The target is an mRNA interferase, a bacterial toxin that cuts messenger RNA. The site considered here spans strands, loops and helical segments, and it mixes basic side chains with small polar groups and exposed nonpolar ones.

The target sequence is: MSRGDVHWCDLGEPSGSAPAKRRPVLVVQADPYNESRLATTIVAVLTSNTALSAMPGNVFLPAAATGLPKDSVANVTALATVDRSSLDPHPTGAVPSHLMREVERGLVRVLGIG

The starting design is a 67-residue minibinder with two helices joined by a long loop: SEELLRALIRAWFEIEAEIEEEMEEQAEQLPKEKGTANPYDYVYDPEKNAALIALSKAKREAEEELQ

The predicted pose of the binder on its target:
Amino acid sequence: MSRGDVHWCDLGEPSGSAPAKRRPVLVVQADPYNESRLATTIVAVLTSNTALSAMPGNVFLPAAATGLPKDSVANVTALATVDRSSLDPHPTGAVPSHLMREVERGLVRVLGIG
Amino acid sequence: SEELLRALIRAWFEIEAEIEEEMEEQAEQLPKEKGTANPYDYVYDPEKNAALIALSKAKREAEEELQ
């Protein structure tokens, strides 16, 4: 998996009769780290609730850009560090570079760097 | 006013947390009733979504007045 790829991801363990939380995620960790022995990667959670694109820093991603069945929003305040094994092995798609630059600006804004 | 901007950010995430809880409740119901569920089939509350949009507009206007 590489920065800019979209994967389905298991984000929580089952609890009682509740199933594990499964969401699509966008890999935002830089590739030198993804290409190492590091067992984790850093992702931003995607949502089909497109109203979340109204928050400055969140990024609208059309379905064609993600390979998902609906338009999505990259939620830059929903960052997670996940085990690589929690990602489905095949990405659904790869976000084009111009949208990844918008995600990068959103992360800078939300993380308060620069 | 920085106090207004902080209040608008707090309100946004209170509503977002409510939306996430509702989505999780729908996920628990949908698999049992319909077999295979796709979390992208969830139904979102239009009033909560409208509130998010209004909060982001108010935040942008408050930021512009500080310029």
């Amino acid at each position: 998996m590489s920065r800019g790829d979209v994967h389905w991801c298991d984000l929580g363990e089952p609890s009682g009769s509740a199933p594990a939380k499964r969401r699509p995620v966008l890999v935002v960790q830089a590739d030198p780290y993804n290409e190492s022995r590091l067992a984790t990667t850093i992702v931003a959670v995607l949502t089909s609730n497109t109203a979340l694109s109204a928050m400055p820093g969140n990024v609208f991603l059309p379905a064609a850009a993600t390979g998902l069945p609906k338009d999505s929003v990259a939620n830059v305040t929903a960052l997670a560090t996940v085990d690589r094994s929690s990602l489905d092995p095949h990405p659904t798609g790869a976000v084009p570079s111009h949208l990844m630059r918008e995600v990068e600006r959103g992360l800078v804004r939300v993380l308060g760097i620069g | 006013s920085e106090e207004l901007l902080r209040a608008l950010i707090r309100a946004w995430f209170e509503i977002e947390a409510e939306i996430e809880e509702e989505m999780e409740e729908q996920a628990e119901q949908l698999p049992k009733e319909k077999g295979t569920a796709n979390p992208y089939d969830y139904v979102y509350d239009p009033e909560k979504n409208a509130a998010l949009i209004a909060l982001s507009k108010a935040k942008r206007e408050a930021e512009e007045e500080l310029q």

The structures and effects on binding described here come from prediction, so they are plausible estimates rather than measurements. Each trial is compared with the parent sequence, the best design up to that point. At first this is the starting design, which cannot be placed on the target with confidence.

The first trial, Y40E in the binder's loop, is expected to reduce affinity. An aromatic ring gives way to a negatively charged side chain, but neither version has a reliable pose, so the loss cannot be traced to a contact.

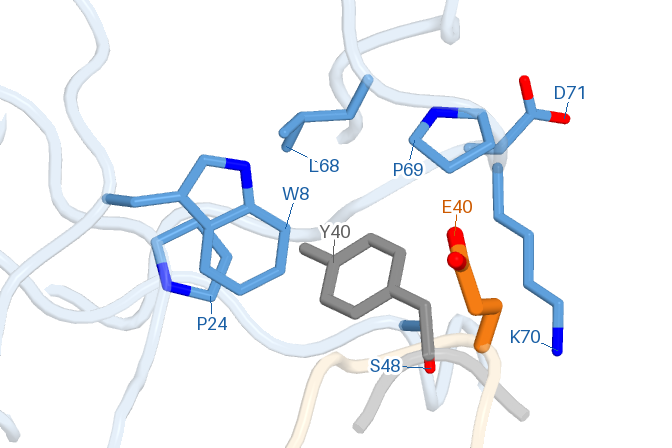
Y40E is shown with the old side chain in gray, the new one in orange and target residues, including W8, P24, P69 and K70, in blue. Throughout, dashed lines are the polar contacts of just the one model drawn; the text follows the consensus of the predictions, so the two can differ.

M23I, in the first helix, leaves predicted affinity about the same, and the parent sequence stays. Flexible methionine and branched isoleucine are both nonpolar, and neither gives a well-defined complex.

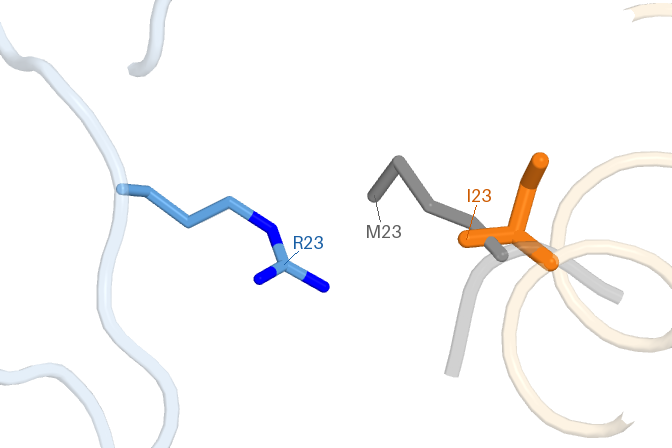
M23I is shown beside target R23.

The pair E24Q and N49H, in the binder's first and second helices respectively, underperforms in silico. One change removes a negative charge and the other replaces a small amide with a ring. The placement remains uncertain, and their effects cannot be separated.

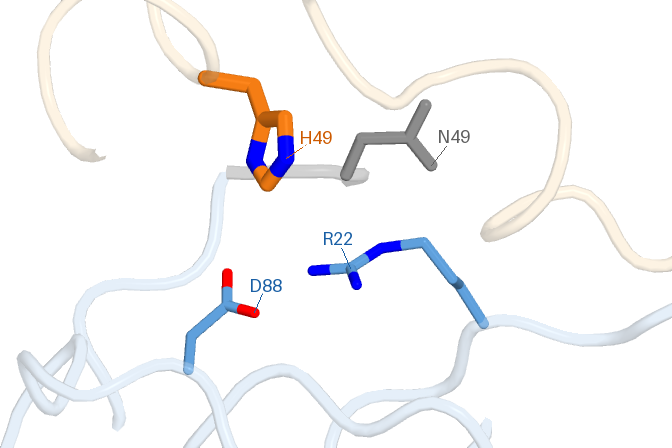
Binder N49H is shown with target R22 and D88, with the old binder laid onto the new pose.

Y40L, back in the loop, is expected to reduce affinity. There are no dependable contacts to compare, but since both leucine and glutamate fall short of tyrosine, nonpolar character alone seems insufficient here.

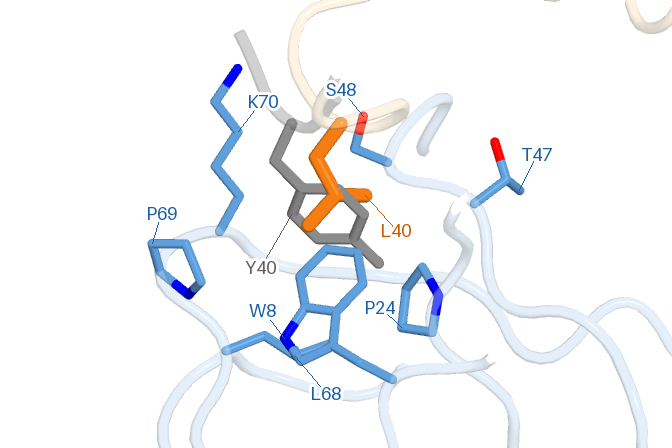
Y40L is shown among target W8, P24, T47, S48, L68, P69 and K70.

Another loop change, Y44T, underperforms in silico. Threonine keeps a hydroxyl but gives up the ring's reach and surface. That may be the cost, though the pose is too uncertain to tell.

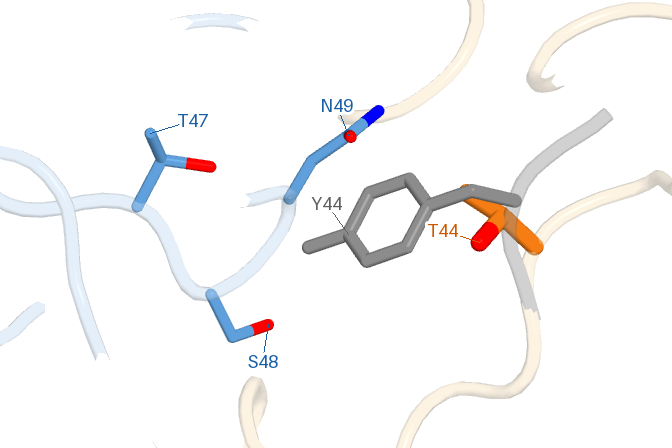
Y44T is shown near target T47, S48 and N49.

In the first helix, E16S is expected to reduce affinity. Serine is shorter than glutamate, uncharged and less suited to a helix, and without a settled complex any of these could be responsible.

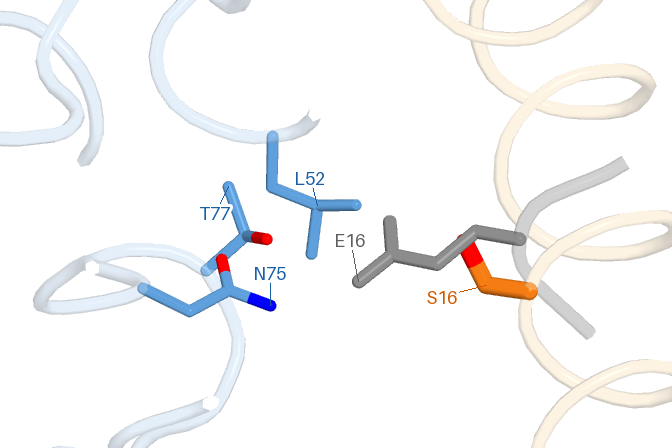
E16S is shown with target L52, N75 and T77.

N49S, in the binder's second helix, also underperforms in silico. A hydroxyl offers less reach and fewer hydrogen-bonding options than an amide, but again no trustworthy pose supports an explanation.

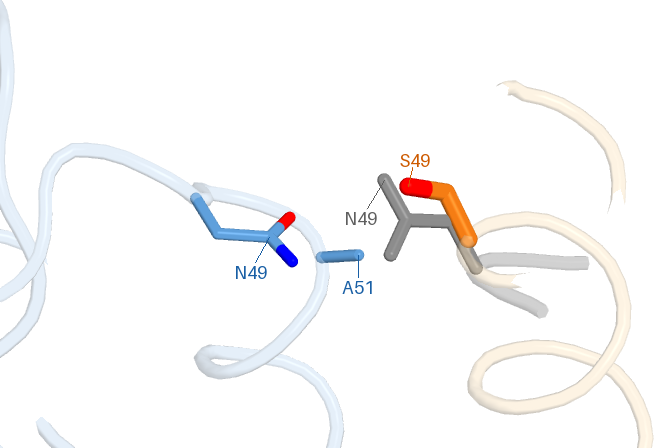
Binder N49S is shown beside target N49 and A51.

K59I, farther along the second helix, is expected to enhance affinity greatly. The binder now takes a confident position, with I59 resting against target M55 and P56. Methionine and proline offer a nonpolar surface with nothing to compensate a buried lysine charge, so isoleucine probably supplies a hydrophobic anchor. This variant becomes the parent sequence.

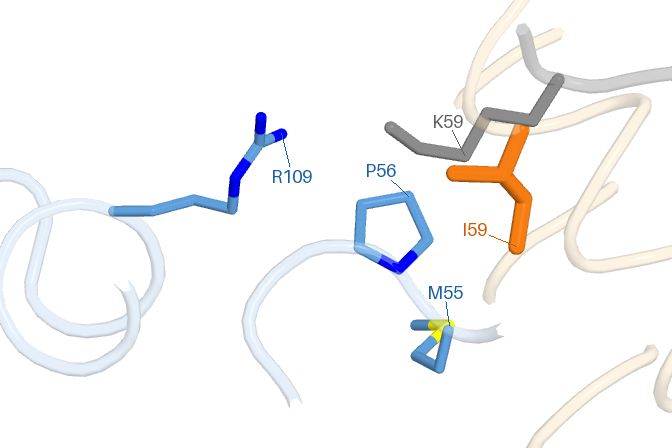
K59I is shown with target M55, P56 and R109.

Combining I19Y in the first helix with Y44Q in the loop is expected to reduce affinity sharply. Binder I19 only grazes target N49, whereas Y19 lies against it and forms a hydrogen bond. Binder Q44 contacts that same asparagine, as Y44 does. The loop's bonding also shifts: binder A37 gains backbone hydrogen bonds with target A20 and R22, and the backbone of binder Y40 trades target K70 for S48. The added bonds do not explain the loss. A less favorable loop arrangement might, but neither change can be singled out.

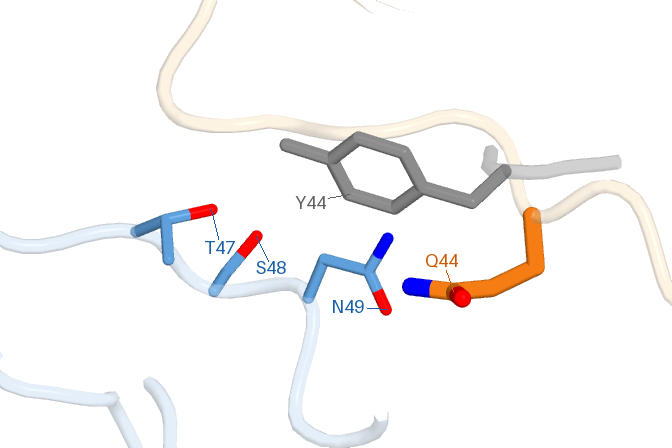
Y44Q is shown near target T47, S48 and N49.

S56F with R60E, both in the second helix, underperforms by a wide margin in silico. In the parent sequence, S56 sits against target A54 and hydrogen-bonds to the backbone of target M55, while binder R60 brushes target A54 and P56. The variant can no longer be placed reliably. Phenylalanine may be too bulky for so close an approach, although the charge reversal could also contribute.

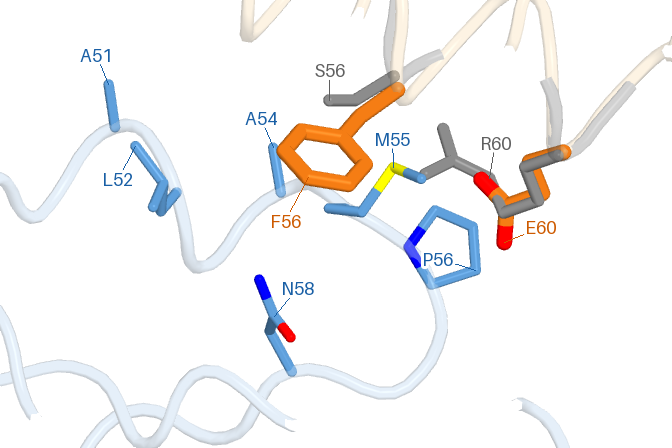
S56F and R60E are laid onto the earlier design's pose, near target residues including A54, M55 and P56.

S56E alone is expected to reduce affinity greatly. The defined pose disappears, and with it the serine's contacts to target A54 and M55. Position 56 is therefore sensitive in its own right, presumably because a long, charged side chain finds neither room nor a partner there.

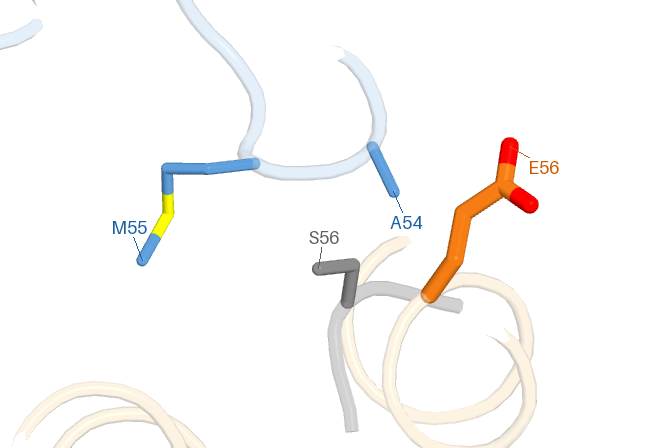
S56E is shown beside target A54 and M55.

P31L, at the end of the first helix, together with S56G outperforms the parent sequence in silico. Binder L31 meets target P19, where the proline it replaces has no consistent contact. G56 gives up the serine's hydrogen bond and only skims target A54 and P56. Elsewhere, binder W12 gains contact with target A54, binder F13 with target M55, and binder E16 hydrogen-bonds to target N75. Glycine may let the helices settle closer while leucine extends the nonpolar interface, but the credit cannot be divided. Both changes are carried forward.

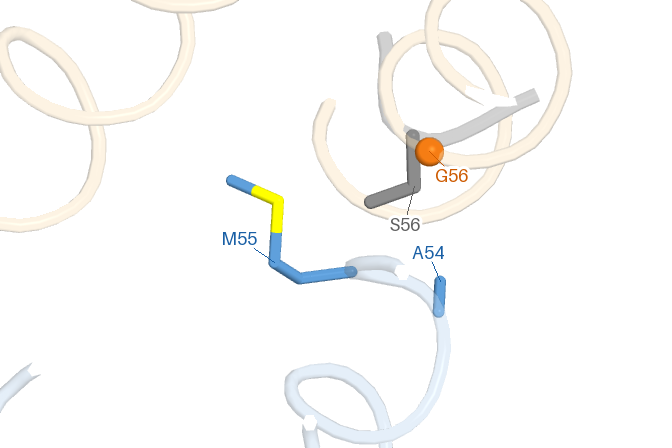
S56G is shown beside target A54 and M55.

W12F, in the first helix, is expected to reduce affinity. Tryptophan spans target L52, A54 and M55, while phenylalanine reaches only M55. The smaller ring apparently covers too little of this nonpolar patch.

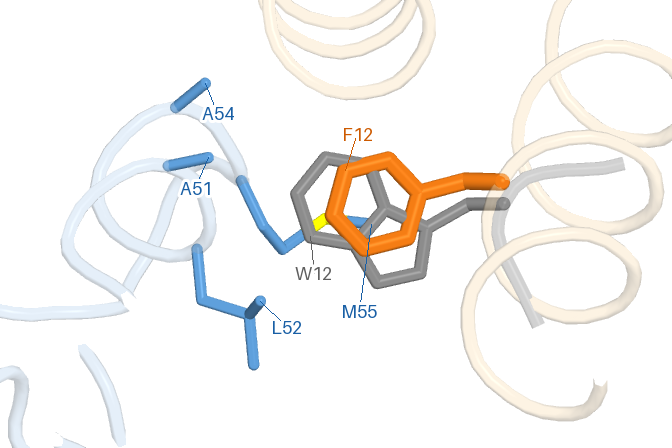
W12F is shown with target A51, L52, A54 and M55.

The loop change Y40I underperforms in silico. Isoleucine keeps the contacts with target P69 and K70, including the backbone hydrogen bond to K70, but loses those with target W8 and S48. Binder Y44 picks up contact with S48, and binder E20 loses its salt bridge to target K21. Taken with the glutamate and leucine variants, this suggests that the position needs tyrosine's long, flat side chain.

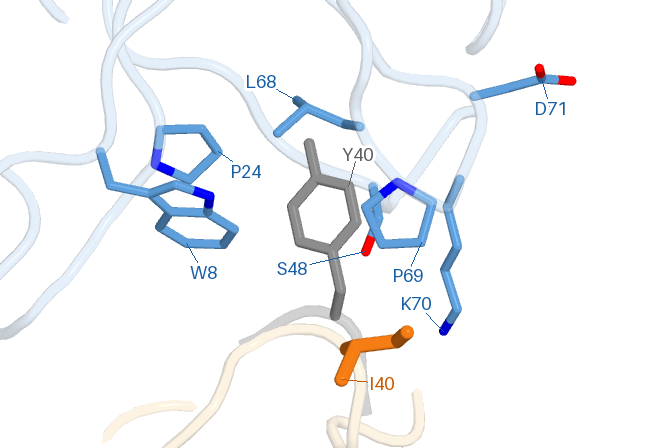
Y40I is shown among target residues including W8, S48, P69 and K70.

M23E, in the first helix, is expected to enhance affinity. Methionine makes only glancing contact with target R23, whereas glutamate forms a salt bridge with it. The gain comes even though binder E20 loses its bridges to target K21 and R23, and binder Y40 loses contact with target W8. Position 23 may simply be the better place from which to pair with the arginine. Charge would also explain why isoleucine makes no difference there, albeit in an earlier parent sequence. The change is kept.

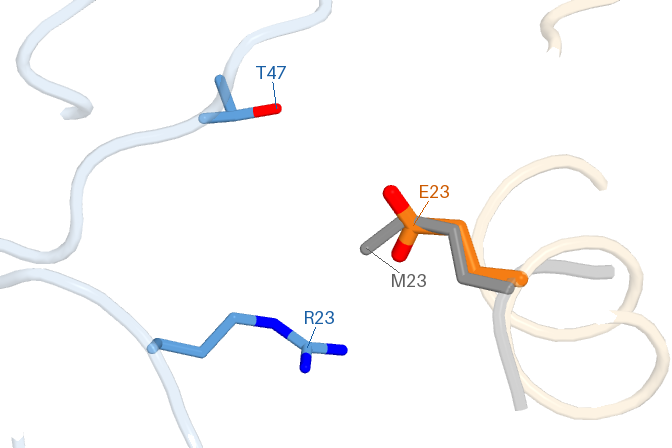
Binder M23E is shown with target R23 and T47.

I19A, a helical turn away, underperforms in silico. Isoleucine's light contact with target N49 disappears. In the loop, binder Y40 regains target W8 but loses T47 and P69, while binder Y44 gains packing and a hydrogen bond with target S48. So faint a direct contact hardly explains the result, and I19 may instead help hold the loop in position.

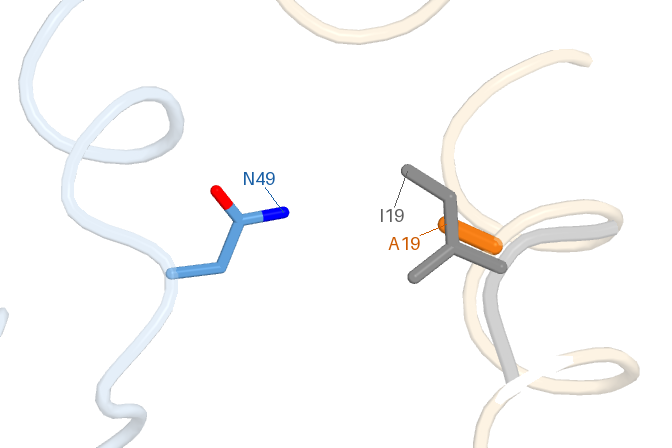
I19A is shown near target N49.

The best design of the series carries M23E, P31L, S56G and K59I. It far outperforms the start in silico and has a confidently predicted interface.

Its sequence is: SEELLRALIRAWFEIEAEIEEEEEEQAEQLLKEKGTANPYDYVYDPEKNAALIALGKAIREAEEELQ

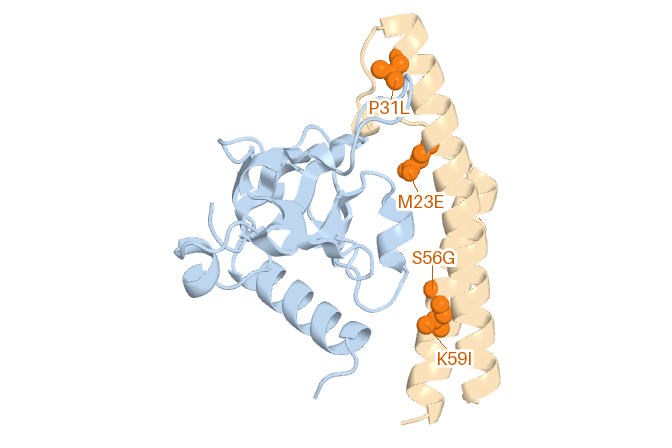
The whole final complex is shown with the target in pale blue, the binder in pale orange and the side chains that differ from the start as orange spheres.

The predictions favor, above all, nonpolar cover for the target's surface from A51 to P56. Isoleucine at binder position 59, against target M55 and P56, has the clearest support, and the broad ring of binder W12 is preferred over phenylalanine. Binder F13 and I53 add to this cover, though neither is varied. Position 56 appears to need a small residue, serine or glycine.

Toward the target's basic strand, the predictions favor acidic side chains, with binder E23 paired to target R23 and binder E24 to target K21. Nearby, binder L31 rests on target P19, and binder P39 on target W8 and R23. The loop does best with tyrosine at position 40, which in the final model lies among target P24, T47, S48, L68, P69 and K70 and hydrogen-bonds to target S72, and with tyrosine at 44 against target N49. Polar links complete the interface, joining binder E16 to target N75, binder N49 to target N49, and binder E63 to target R109.

The computed results argue against lysine at binder position 59, glutamate and probably other large residues at 56, and smaller side chains at 12, 16, 19, 40, 44 and 49. They also caution against choosing a variant for its extra hydrogen bonds alone, especially when those bonds come with a rearranged loop.